# Two helices and a loop against phospholipase D

The target is a phospholipase D from an Acidobacteriota bacterium, possibly a single domain of it. Enzymes of this family cut phospholipids at the head group. The binder is a 65-residue miniprotein.

Target sequence: MSQEVAVHFTRNGSVAELIAAEVREARRSVDAALYRLTHPSLARSLGEAASRGLQIRLVLDQEKYAESPGTRQLLAGYGLSFRLLSGRRGPGAKMHHKFAIFDRRTALTGSYNWTTESEDLNFDNLIVLRDADAIAEYAREFELLWAAAEKIKPAAGE

Starting binder: PLKFTQEMMDAFLEGRAELQRVLYAANGINDDDDDAGKSEAAKAINAMLDAIFEAFLEIKRRLTQ

In silico complex, binder last:
Amino acid sequence: MSQEVAVHFTRNGSVAELIAAEVREARRSVDAALYRLTHPSLARSLGEAASRGLQIRLVLDQEKYAESPGTRQLLAGYGLSFRLLSGRRGPGAKMHHKFAIFDRRTALTGSYNWTTESEDLNFDNLIVLRDADAIAEYAREFELLWAAAEKIKPAAGE
Amino acid sequence: PLKFTQEMMDAFLEGRAELQRVLYAANGINDDDDDAGKSEAAKAINAMLDAIFEAFLEIKRRLTQ
């Protein structure tokens, strides 16, 4: 029987390989709300999924996007569409989620930013959810984020 | 004839990420810190990485004309 909840820790193994496997196995869609996206292999996996015809939707934190050439260069280099969002209120507020939904049947969440620091340096957790009610809640949150987020064109890669 | 391939883009993006990692580590910068991009060291490193990317894109532009 499939496990409705599984927990992974960077102390015990590669979380990046687990995320990349989920992206590789997805057949229809990836919706991801990510505070930080700078891991080149994870960005490449999203690019490969887009090349297979998957609908990829990314919501990223506005300030971290603006500060990070790594993020901007990965998005441009792989031609990934994305939107930007700040937090709910006030200066310094963040779109601080770290979750992704695959085919509306699997969600990943936890403390793990999609960065080499999370993979190689930090103590982080990743939770895999396959419970339909939990996934519906994450999907609802993602749609609200997506509707609120601002579109931007990639600057490079032309 | 020279071509621009997906493997070249993949290699560049992997390499610049490794270069950033090494330069940040040497300067005590953790890219996950809220303030990672704000120090003068980070600004200088990021300016260099931007310039390298623009040079790489110029190669792509010339090879695909």

The starting design lay on the target with two helices joined by an acidic loop. On helix 1, binder M9 packed on target G77, L13 on Q73, L74 and Y78, and E14 formed a salt bridge with R44. On helix 2, binder L49 and D50 met Q73 and R72, while F53 packed on Q73 and A76. In the loop, D31 paired with target R36 and D34 with K94, though D31 and D32 also lay near the acidic E117. K38 bridged to E63 and E67.

The structures and effects described here are computed, not measured; each effect was judged from the binding interface of a predicted complex. In every round, mutations were made to the template, meaning the best design so far. Before reading each outcome, try to guess it from the chemistry.

## Round 1: Q6K, M9L, L49F

Three mutations were made together. On helix 1, Q6 had only grazed target Y78, and M9 had packed on G77. On helix 2, L49 had offered a backbone hydrogen bond to Q73.

The predicted effect was positive, and all three were carried forward. K6 now made a salt bridge with target E48, although it also sat near the like-charged R44. L9 packed on both G77 and Y78, and F49 added packing on P69 while keeping the backbone bond. More nonpolar contact and a new charge pair may both have helped, but the round cannot divide the credit.

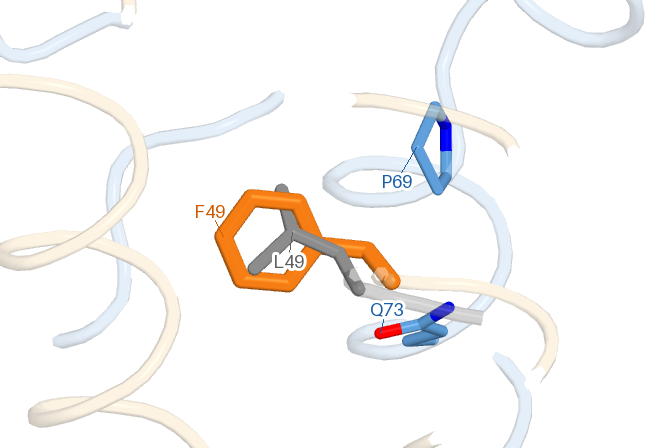
Close-up of L49F with target residues P69 and Q73; the old side chain is gray, the new one orange and the target blue. Dashes in these pictures mark polar contacts in a single prediction; a bond that most other predictions lack is treated as absent in the text.

## Round 2: R16M, D34L, F49Y

R16, on helix 1, had packed on and hydrogen-bonded to target Q73. D34, in the loop, had hydrogen-bonded to Y35 and packed on K94, with a backbone bond to K64. F49 had packed on P69. All three were changed at once.

The set was predicted to weaken binding, so the template stayed as it was. The new side chains were not placed confidently, so their contacts cannot be read. One plausible cost is D34L, which put a neutral, greasy side chain where an acid had faced lysines.

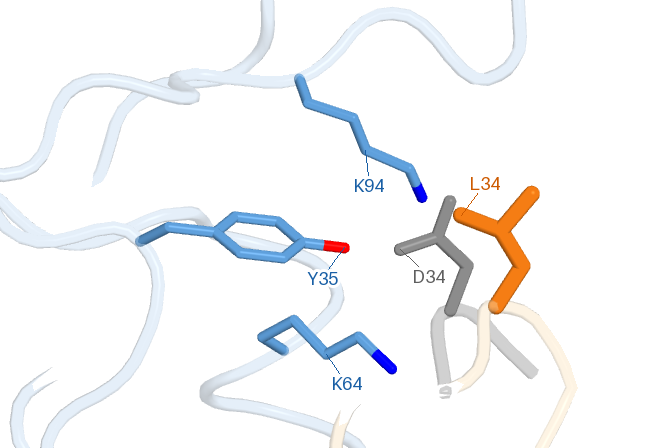
Close-up of D34L with target residues Y35, K64 and K94.

## Round 3: N30R, D32N, G37E

This round worked on the loop. N30 had lightly touched target E117 and N122. D32 had bonded to T115, S118 and N122 and paired with R36, but it sat close to two acids, E117 and D124. G37 had only brushed E67.

Predicted affinity increased, and the trio joined the template. The new R30 and E37 made no steady contact, while N32 kept only a backbone hydrogen bond to K64. Nearby, D31 no longer crowded E117. Removing a negative charge from an acidic patch probably helped, though the three mutations were never separated.

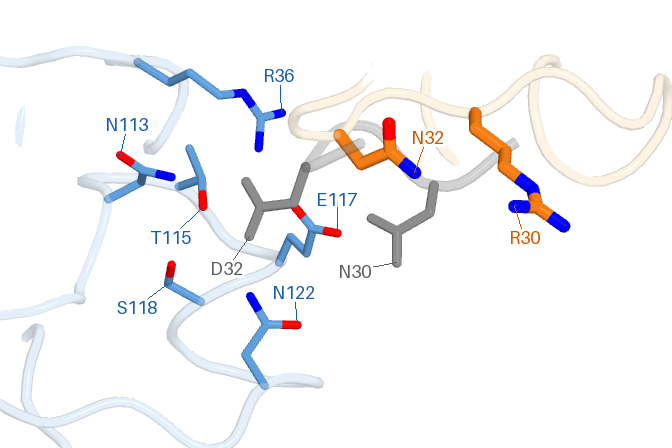
Close-up of D32N and N30R with target residues R36, N113, T115, E117, S118 and N122.

## Round 4: D31E

A single mutation lengthened a loop acid by one carbon. D31 had held target R36 through both a backbone hydrogen bond and a salt bridge.

The change was expected to enhance affinity, and E31 was carried forward. Its backbone now bonded to R36 and E117, and its side chain reached T38 and packed on T38 and T115. The salt bridge with R36 was no longer seen, but neighboring N32 regained its hydrogen bond to T115. The longer side chain's extra reach is the likely advantage.

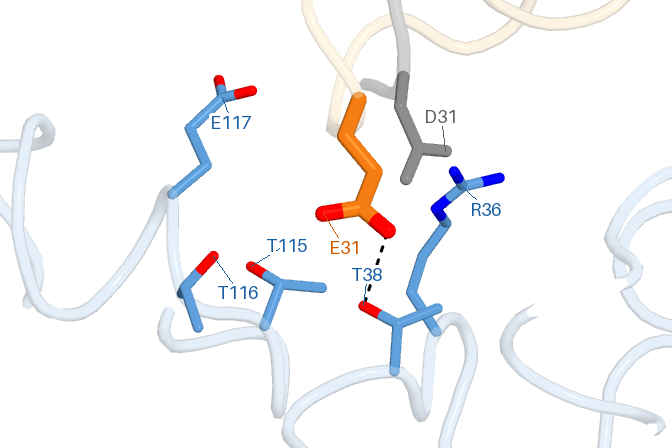
Close-up of D31E with target residues R36, T38, T115, T116 and E117.

## Round 5: A17R

A17, on helix 1, had packed its small side chain on target P40. This mutation replaced it with a long, positively charged one.

Predicted binding was greatly reduced, and the template was kept. Yet R17 itself gained contacts: packing on P40 and T116, a hydrogen bond to T116 and a salt bridge with E117. Meanwhile E31 lost its contacts with T38 and its backbone bond to R36, and ended up beside the like-charged E117. The bulk of arginine may have disturbed a good loop arrangement, so counting only the new contacts would mislead.

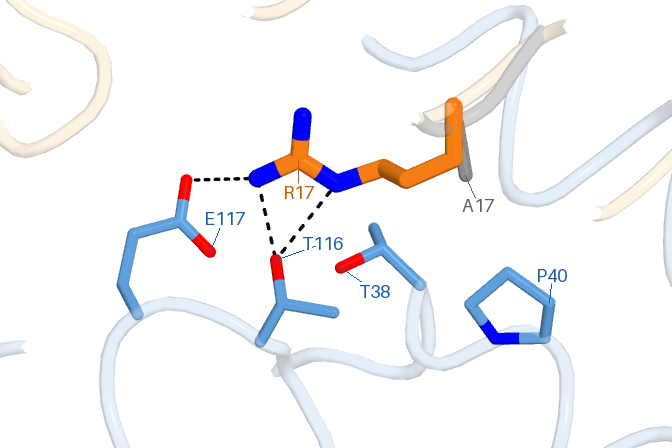
Close-up of A17R with target residues T38, P40, T116 and E117.

## Round 6: A36I

A36 sits at the end of the acidic loop, where it had only brushed target K64. Isoleucine is much larger and entirely nonpolar.

This mutation was predicted to weaken binding severely and was dropped. I36 found no steady partner on the target, and E31 again lost its contacts with T38 and T115 while moving near E117. The added bulk seems to have been poorly tolerated in the loop.

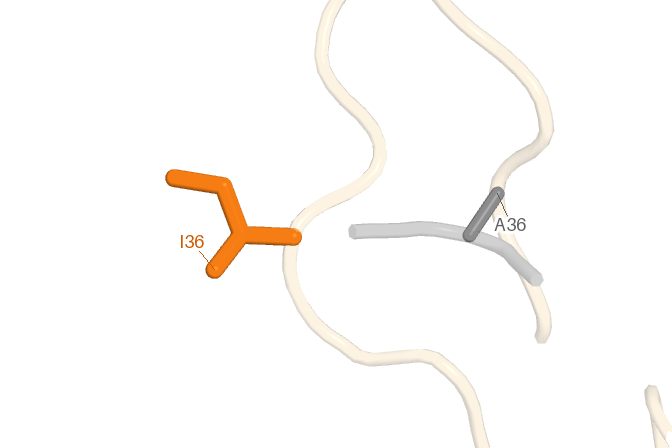
Close-up of A36I, with the old binder laid onto the new pose; no target residue is close enough to be drawn.

## Round 7: R30Y, F53Q

R30, in the loop, had lightly touched target E117 and L121. F53, on helix 2, had packed on Q73 and A76. They became tyrosine and glutamine.

Affinity was expected to fall sharply, so neither mutation was kept. The model gave no reliable placement for either new side chain. Losing the aromatic ring at 53 is a reasonable suspect, but the pairing with R30Y leaves that unproven.

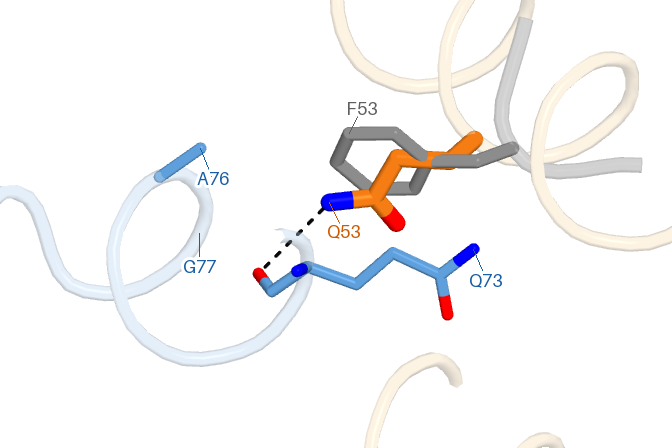
Close-up of F53Q with target residues Q73, A76 and G77.

## Round 8: L13H, Q20L, E31D

L13 had packed on target Q73, L74 and Y78 from helix 1. Q20, further along that helix, had scarcely met G70. E31 had held R36, E117, T38 and T115. The last mutation restored the starting residue at 31.

The predicted effect was strongly negative, and the template did not change. No dependable contacts could be read for the new residues. Replacing a greasy leucine with a more polar histidine against L74 and Y78 may have hurt, as may shortening E31.

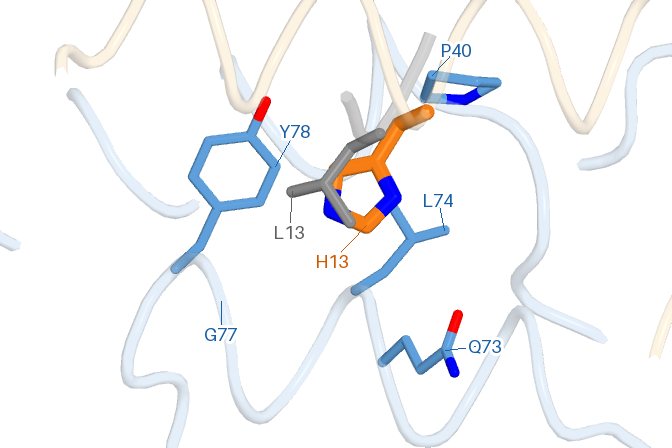
Close-up of L13H with target residues P40, Q73, L74, G77 and Y78.

## Round 9: R16Q, E31D, N32D

R16 had packed on and hydrogen-bonded to target Q73. E31 had its network at R36, T38, T115 and E117, and N32 had bonded to T115, S118 and E117. Two of these mutations returned loop positions to their starting aspartates.

Together they were predicted to reduce binding, and all were set aside. Q16 only grazed Q73. D31 recovered its salt bridge with R36, but both D31 and D32 now faced E117 with like charge. That repulsion is the likeliest cost, though the round alone cannot clear or blame R16Q.

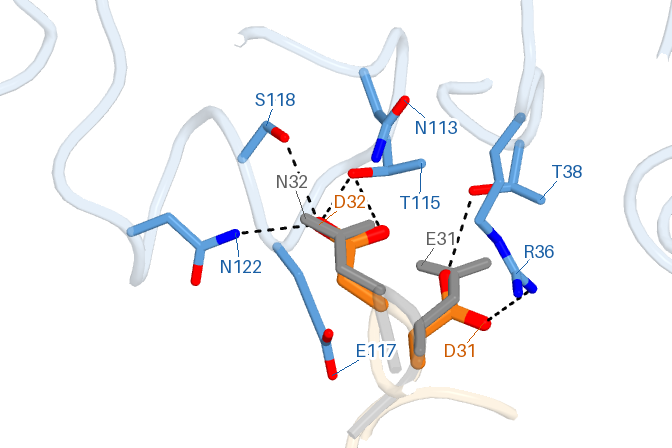
Close-up of N32D and E31D with target residues R36, T38, N113, T115, E117, S118 and N122.

## Round 10: R16Q

Here the helix 1 mutation was made alone. R16 had packed on and hydrogen-bonded to target Q73, and the loop kept E31 and N32.

Predicted affinity increased, and Q16 entered the template. It kept the hydrogen bond to Q73 but not the packing. A shorter, uncharged polar side chain appears to suit this neutral partner. The result also suggests that the loop reversions caused the loss in the previous round.

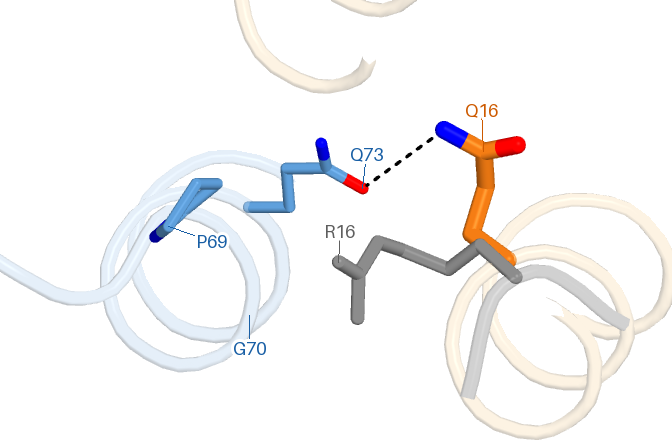
Close-up of R16Q with target residues P69, G70 and Q73.

## Round 11: N46H

N46, on helix 2, had packed on target P69 while its side chain hydrogen-bonded to the backbone of E67. Histidine is also polar but carries a larger ring.

Binding was predicted to be far weaker, so N46 stayed. H46 preserved both contacts, and the only listed loss was elsewhere, a hydrogen bond from binder E14 to S41. The contacts do not really explain so large a drop.

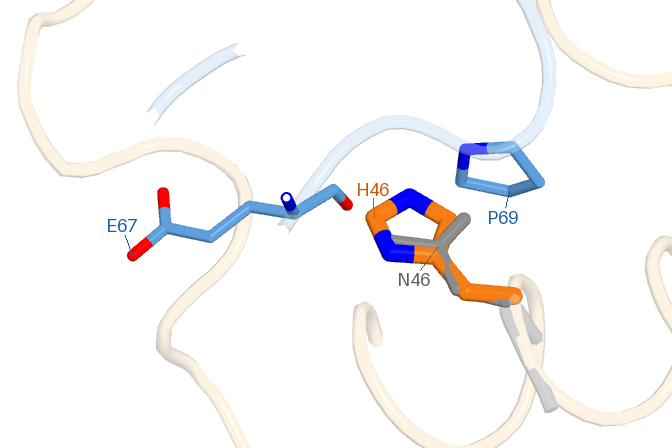
Close-up of N46H with target residues E67 and P69.

## Round 12: E31Y, D33N, E54H

E31 had engaged target R36, T38, T115 and E117. D33 had given a backbone hydrogen bond to R36, and E54, on helix 2, had sat near the like-charged E158.

The combination was expected to reduce affinity by a wide margin, and it was rejected. Y31 only skimmed E117, while N33 and H54 made no steady contact. N32 also lost its bonds to T115 and E117. Swapping an acid for a bulky aromatic at 31 probably contributed; removing the unfavorable charge at 54 did not rescue the set.

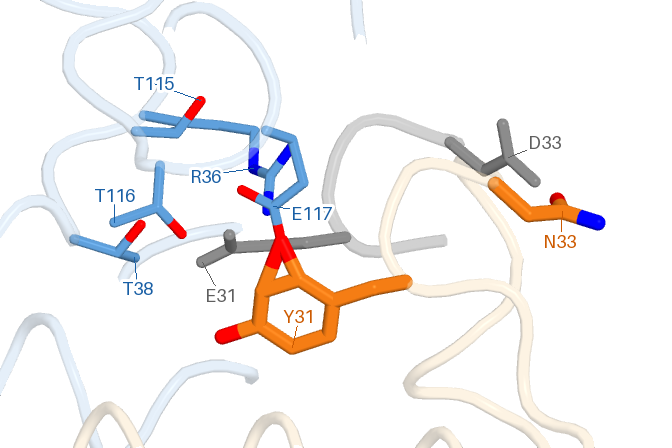
Close-up of E31Y and D33N with target residues R36, T38, T115, T116 and E117.

## Round 13: Q16E, D50S, F53W

Q16 had hydrogen-bonded to target Q73. D50, on helix 2, had packed on P69 and formed a salt bridge with R72. F53 had packed on Q73 and A76.

Predicted binding was much reduced, and the template held. E16 and S50 made only faint contact, and W53 kept Q73 but lost A76. F49 also lost its packing on P69. Serine cannot replace aspartate's charge opposite R72, which is one likely cost among three mutations.

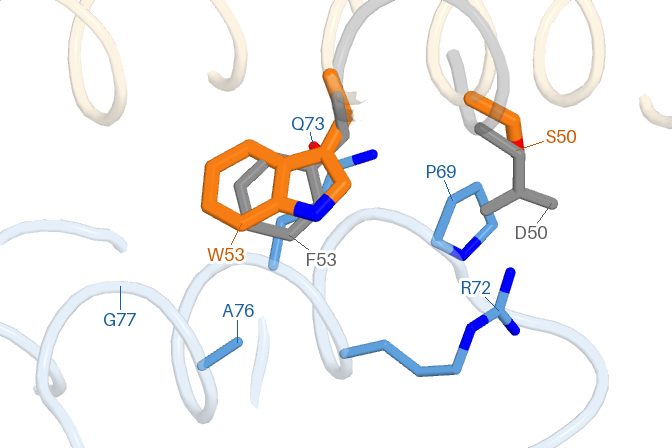
Close-up of F53W and D50S with target residues P69, R72, Q73, A76 and G77.

## Round 14: A36V

Position 36 was tested again, this time with valine, which is smaller than isoleucine but bulkier than alanine. A36 had lightly touched target R36.

The mutation was predicted to weaken binding heavily and was not kept. V36 had the same slight contact, but neighboring K38 lost its salt bridge with E67. As with isoleucine, extra bulk seems unwelcome here.

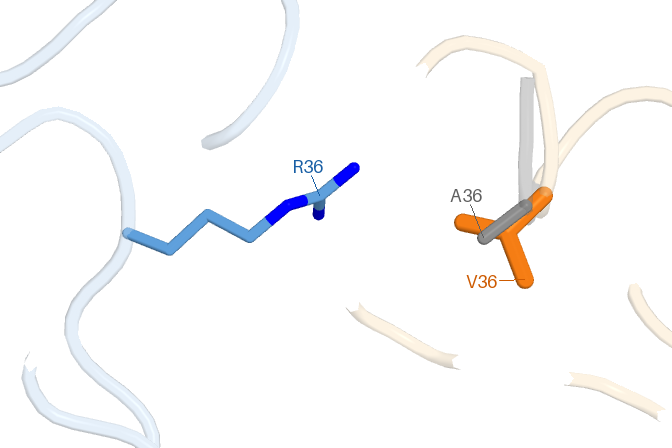
Close-up of A36V with target residue R36.

## Round 15: N32D, D34E, F49L

N32 had bonded to target T115, S118 and E117. D34 had a hydrogen bond to Y35, a backbone bond to K64 and a salt bridge with K94. F49 had packed on P69 and kept a backbone bond to Q73.

The predicted effect was negative and large, so all three were discarded. D32 added a bond to N122 but brought like charge back to E117. E34 kept its salt bridge with K94 but lost Y35, and L49 lost P69. The restored repulsion at E117 is a likely factor, not an isolated one.

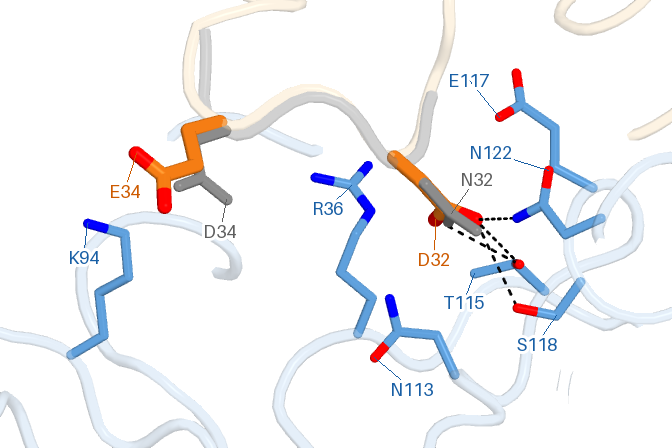
Close-up of N32D and D34E with target residues R36, K94, N113, T115, E117, S118 and N122.

## Round 16: F12Y, F53Y

Both mutations added a hydroxyl group to an aromatic ring. F12, on helix 1, had barely reached target Q73; F53, on helix 2, had packed on Q73 and A76.

The pair was predicted to strengthen binding and was carried forward. Y12 still made slight contact, and Y53 kept Q73 but not A76. R30 now packed on E117, while Q16 lost its hydrogen bond to Q73. Tyrosine keeps the ring and adds polarity, which may suit the polar Q73, but the contacts explain the gain only partly.

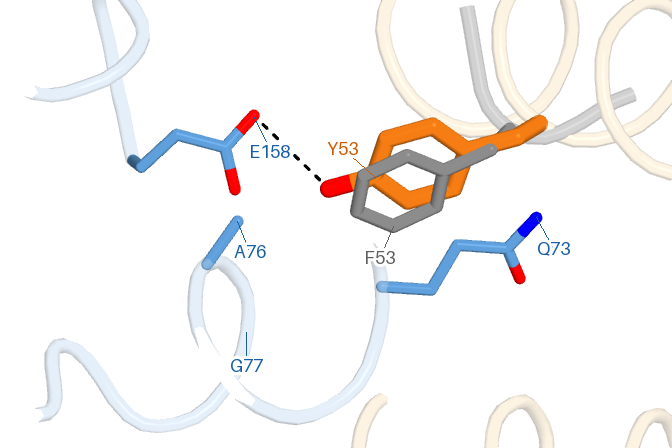
Close-up of F53Y with target residues Q73, A76, G77 and E158.

## Round 17: R21M

R21, on helix 1, had only grazed target T116. Methionine removed its positive charge.

Affinity was expected to drop steeply, and R21 was retained. M21 grazed T116 just as before, so its own contact explains nothing. Elsewhere, E31 lost its packing on T38 and moved beside E117, and D33 lost its backbone bond to R36. Why this mutation should disturb the loop is unclear.

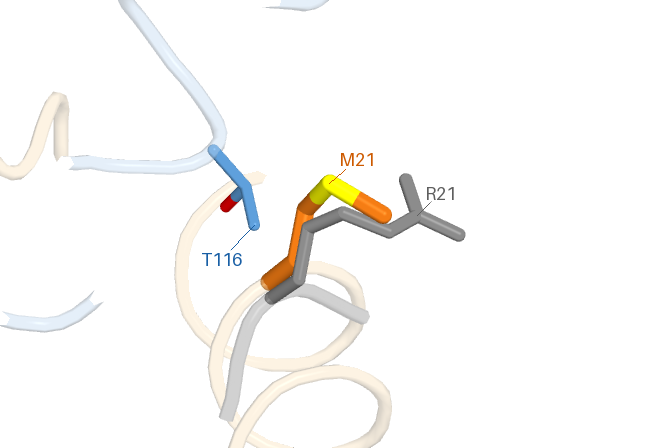
Close-up of R21M with target residue T116.

## Round 18: L13F, F49L

L13 had packed on target Q73, L74 and Y78. F49 had packed on P69, with its backbone bonded to Q73. One mutation enlarged a nonpolar side chain and the other reduced one.

Predicted binding was essentially unchanged, so the template stayed. F13 added contact with G77, but L9 lost its packing there. L49 kept both of F49's contacts. Both positions seem to accept either nonpolar residue, although opposing effects could have cancelled.

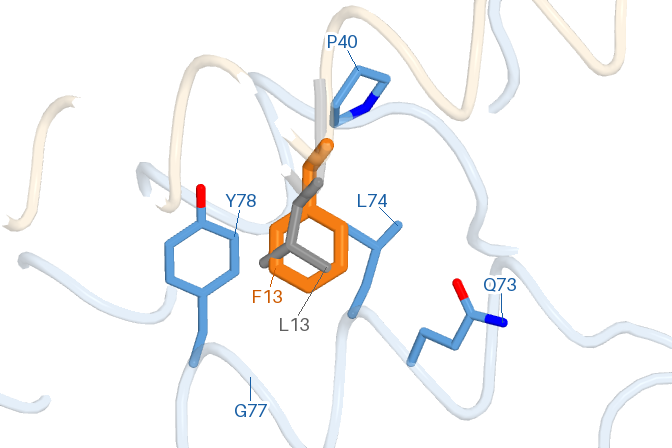
Close-up of L13F with target residues P40, Q73, L74, G77 and Y78.

## The resulting design

The overall best was the template formed in round 16. Its binding is predicted to be far stronger than that of the starting design.

Final binder: PLKFTKEMLDAYLEGQAELQRVLYAANGIRENDDDAEKSEAAKAINAMFDAIYEAFLEIKRRLTQ

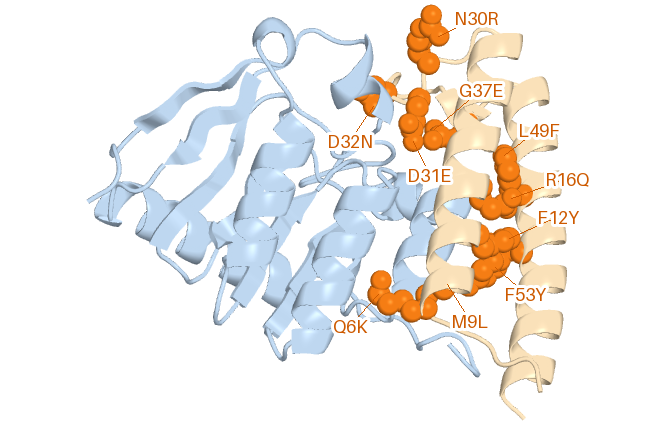
The whole final complex, with the target pale blue, the binder pale orange and the side chains that differ from the start shown as orange spheres.

## What this target wants from a binder

The predictions favor a charge-matched loop between two helices with nonpolar faces. In the loop, position 31 wants glutamate: that gain was isolated, and every set that replaced it lost. Position 32 favors neutral asparagine, since both sets restoring aspartate beside target E117 fared worse. Aspartate at 34 suits Y35, K64 and K94; leucine and glutamate both appeared in losing sets. K38 complements E63 and E67.

On helix 1, L9 and L13 cover G77, L74 and Y78, while D10 and E14 meet R44 and K6 meets E48. Glutamine at 16 beat arginine when tested alone. On helix 2, position 49 wants a nonpolar side chain, with no clear choice between leucine and phenylalanine. D50 answers R72, and tyrosine at 53 looks best, though it arrived alongside F12Y.

Some positions are best left alone. Alanine at 36 resisted both larger replacements, and A17R, N46H and R21M each carried a large predicted cost, the last two without a clear explanation from contacts. Avoid bulk at 17 and 36, and avoid extra acid near E117. Above all, check the whole interface: several losing designs kept or gained local contacts while E31 lost its hold on T38.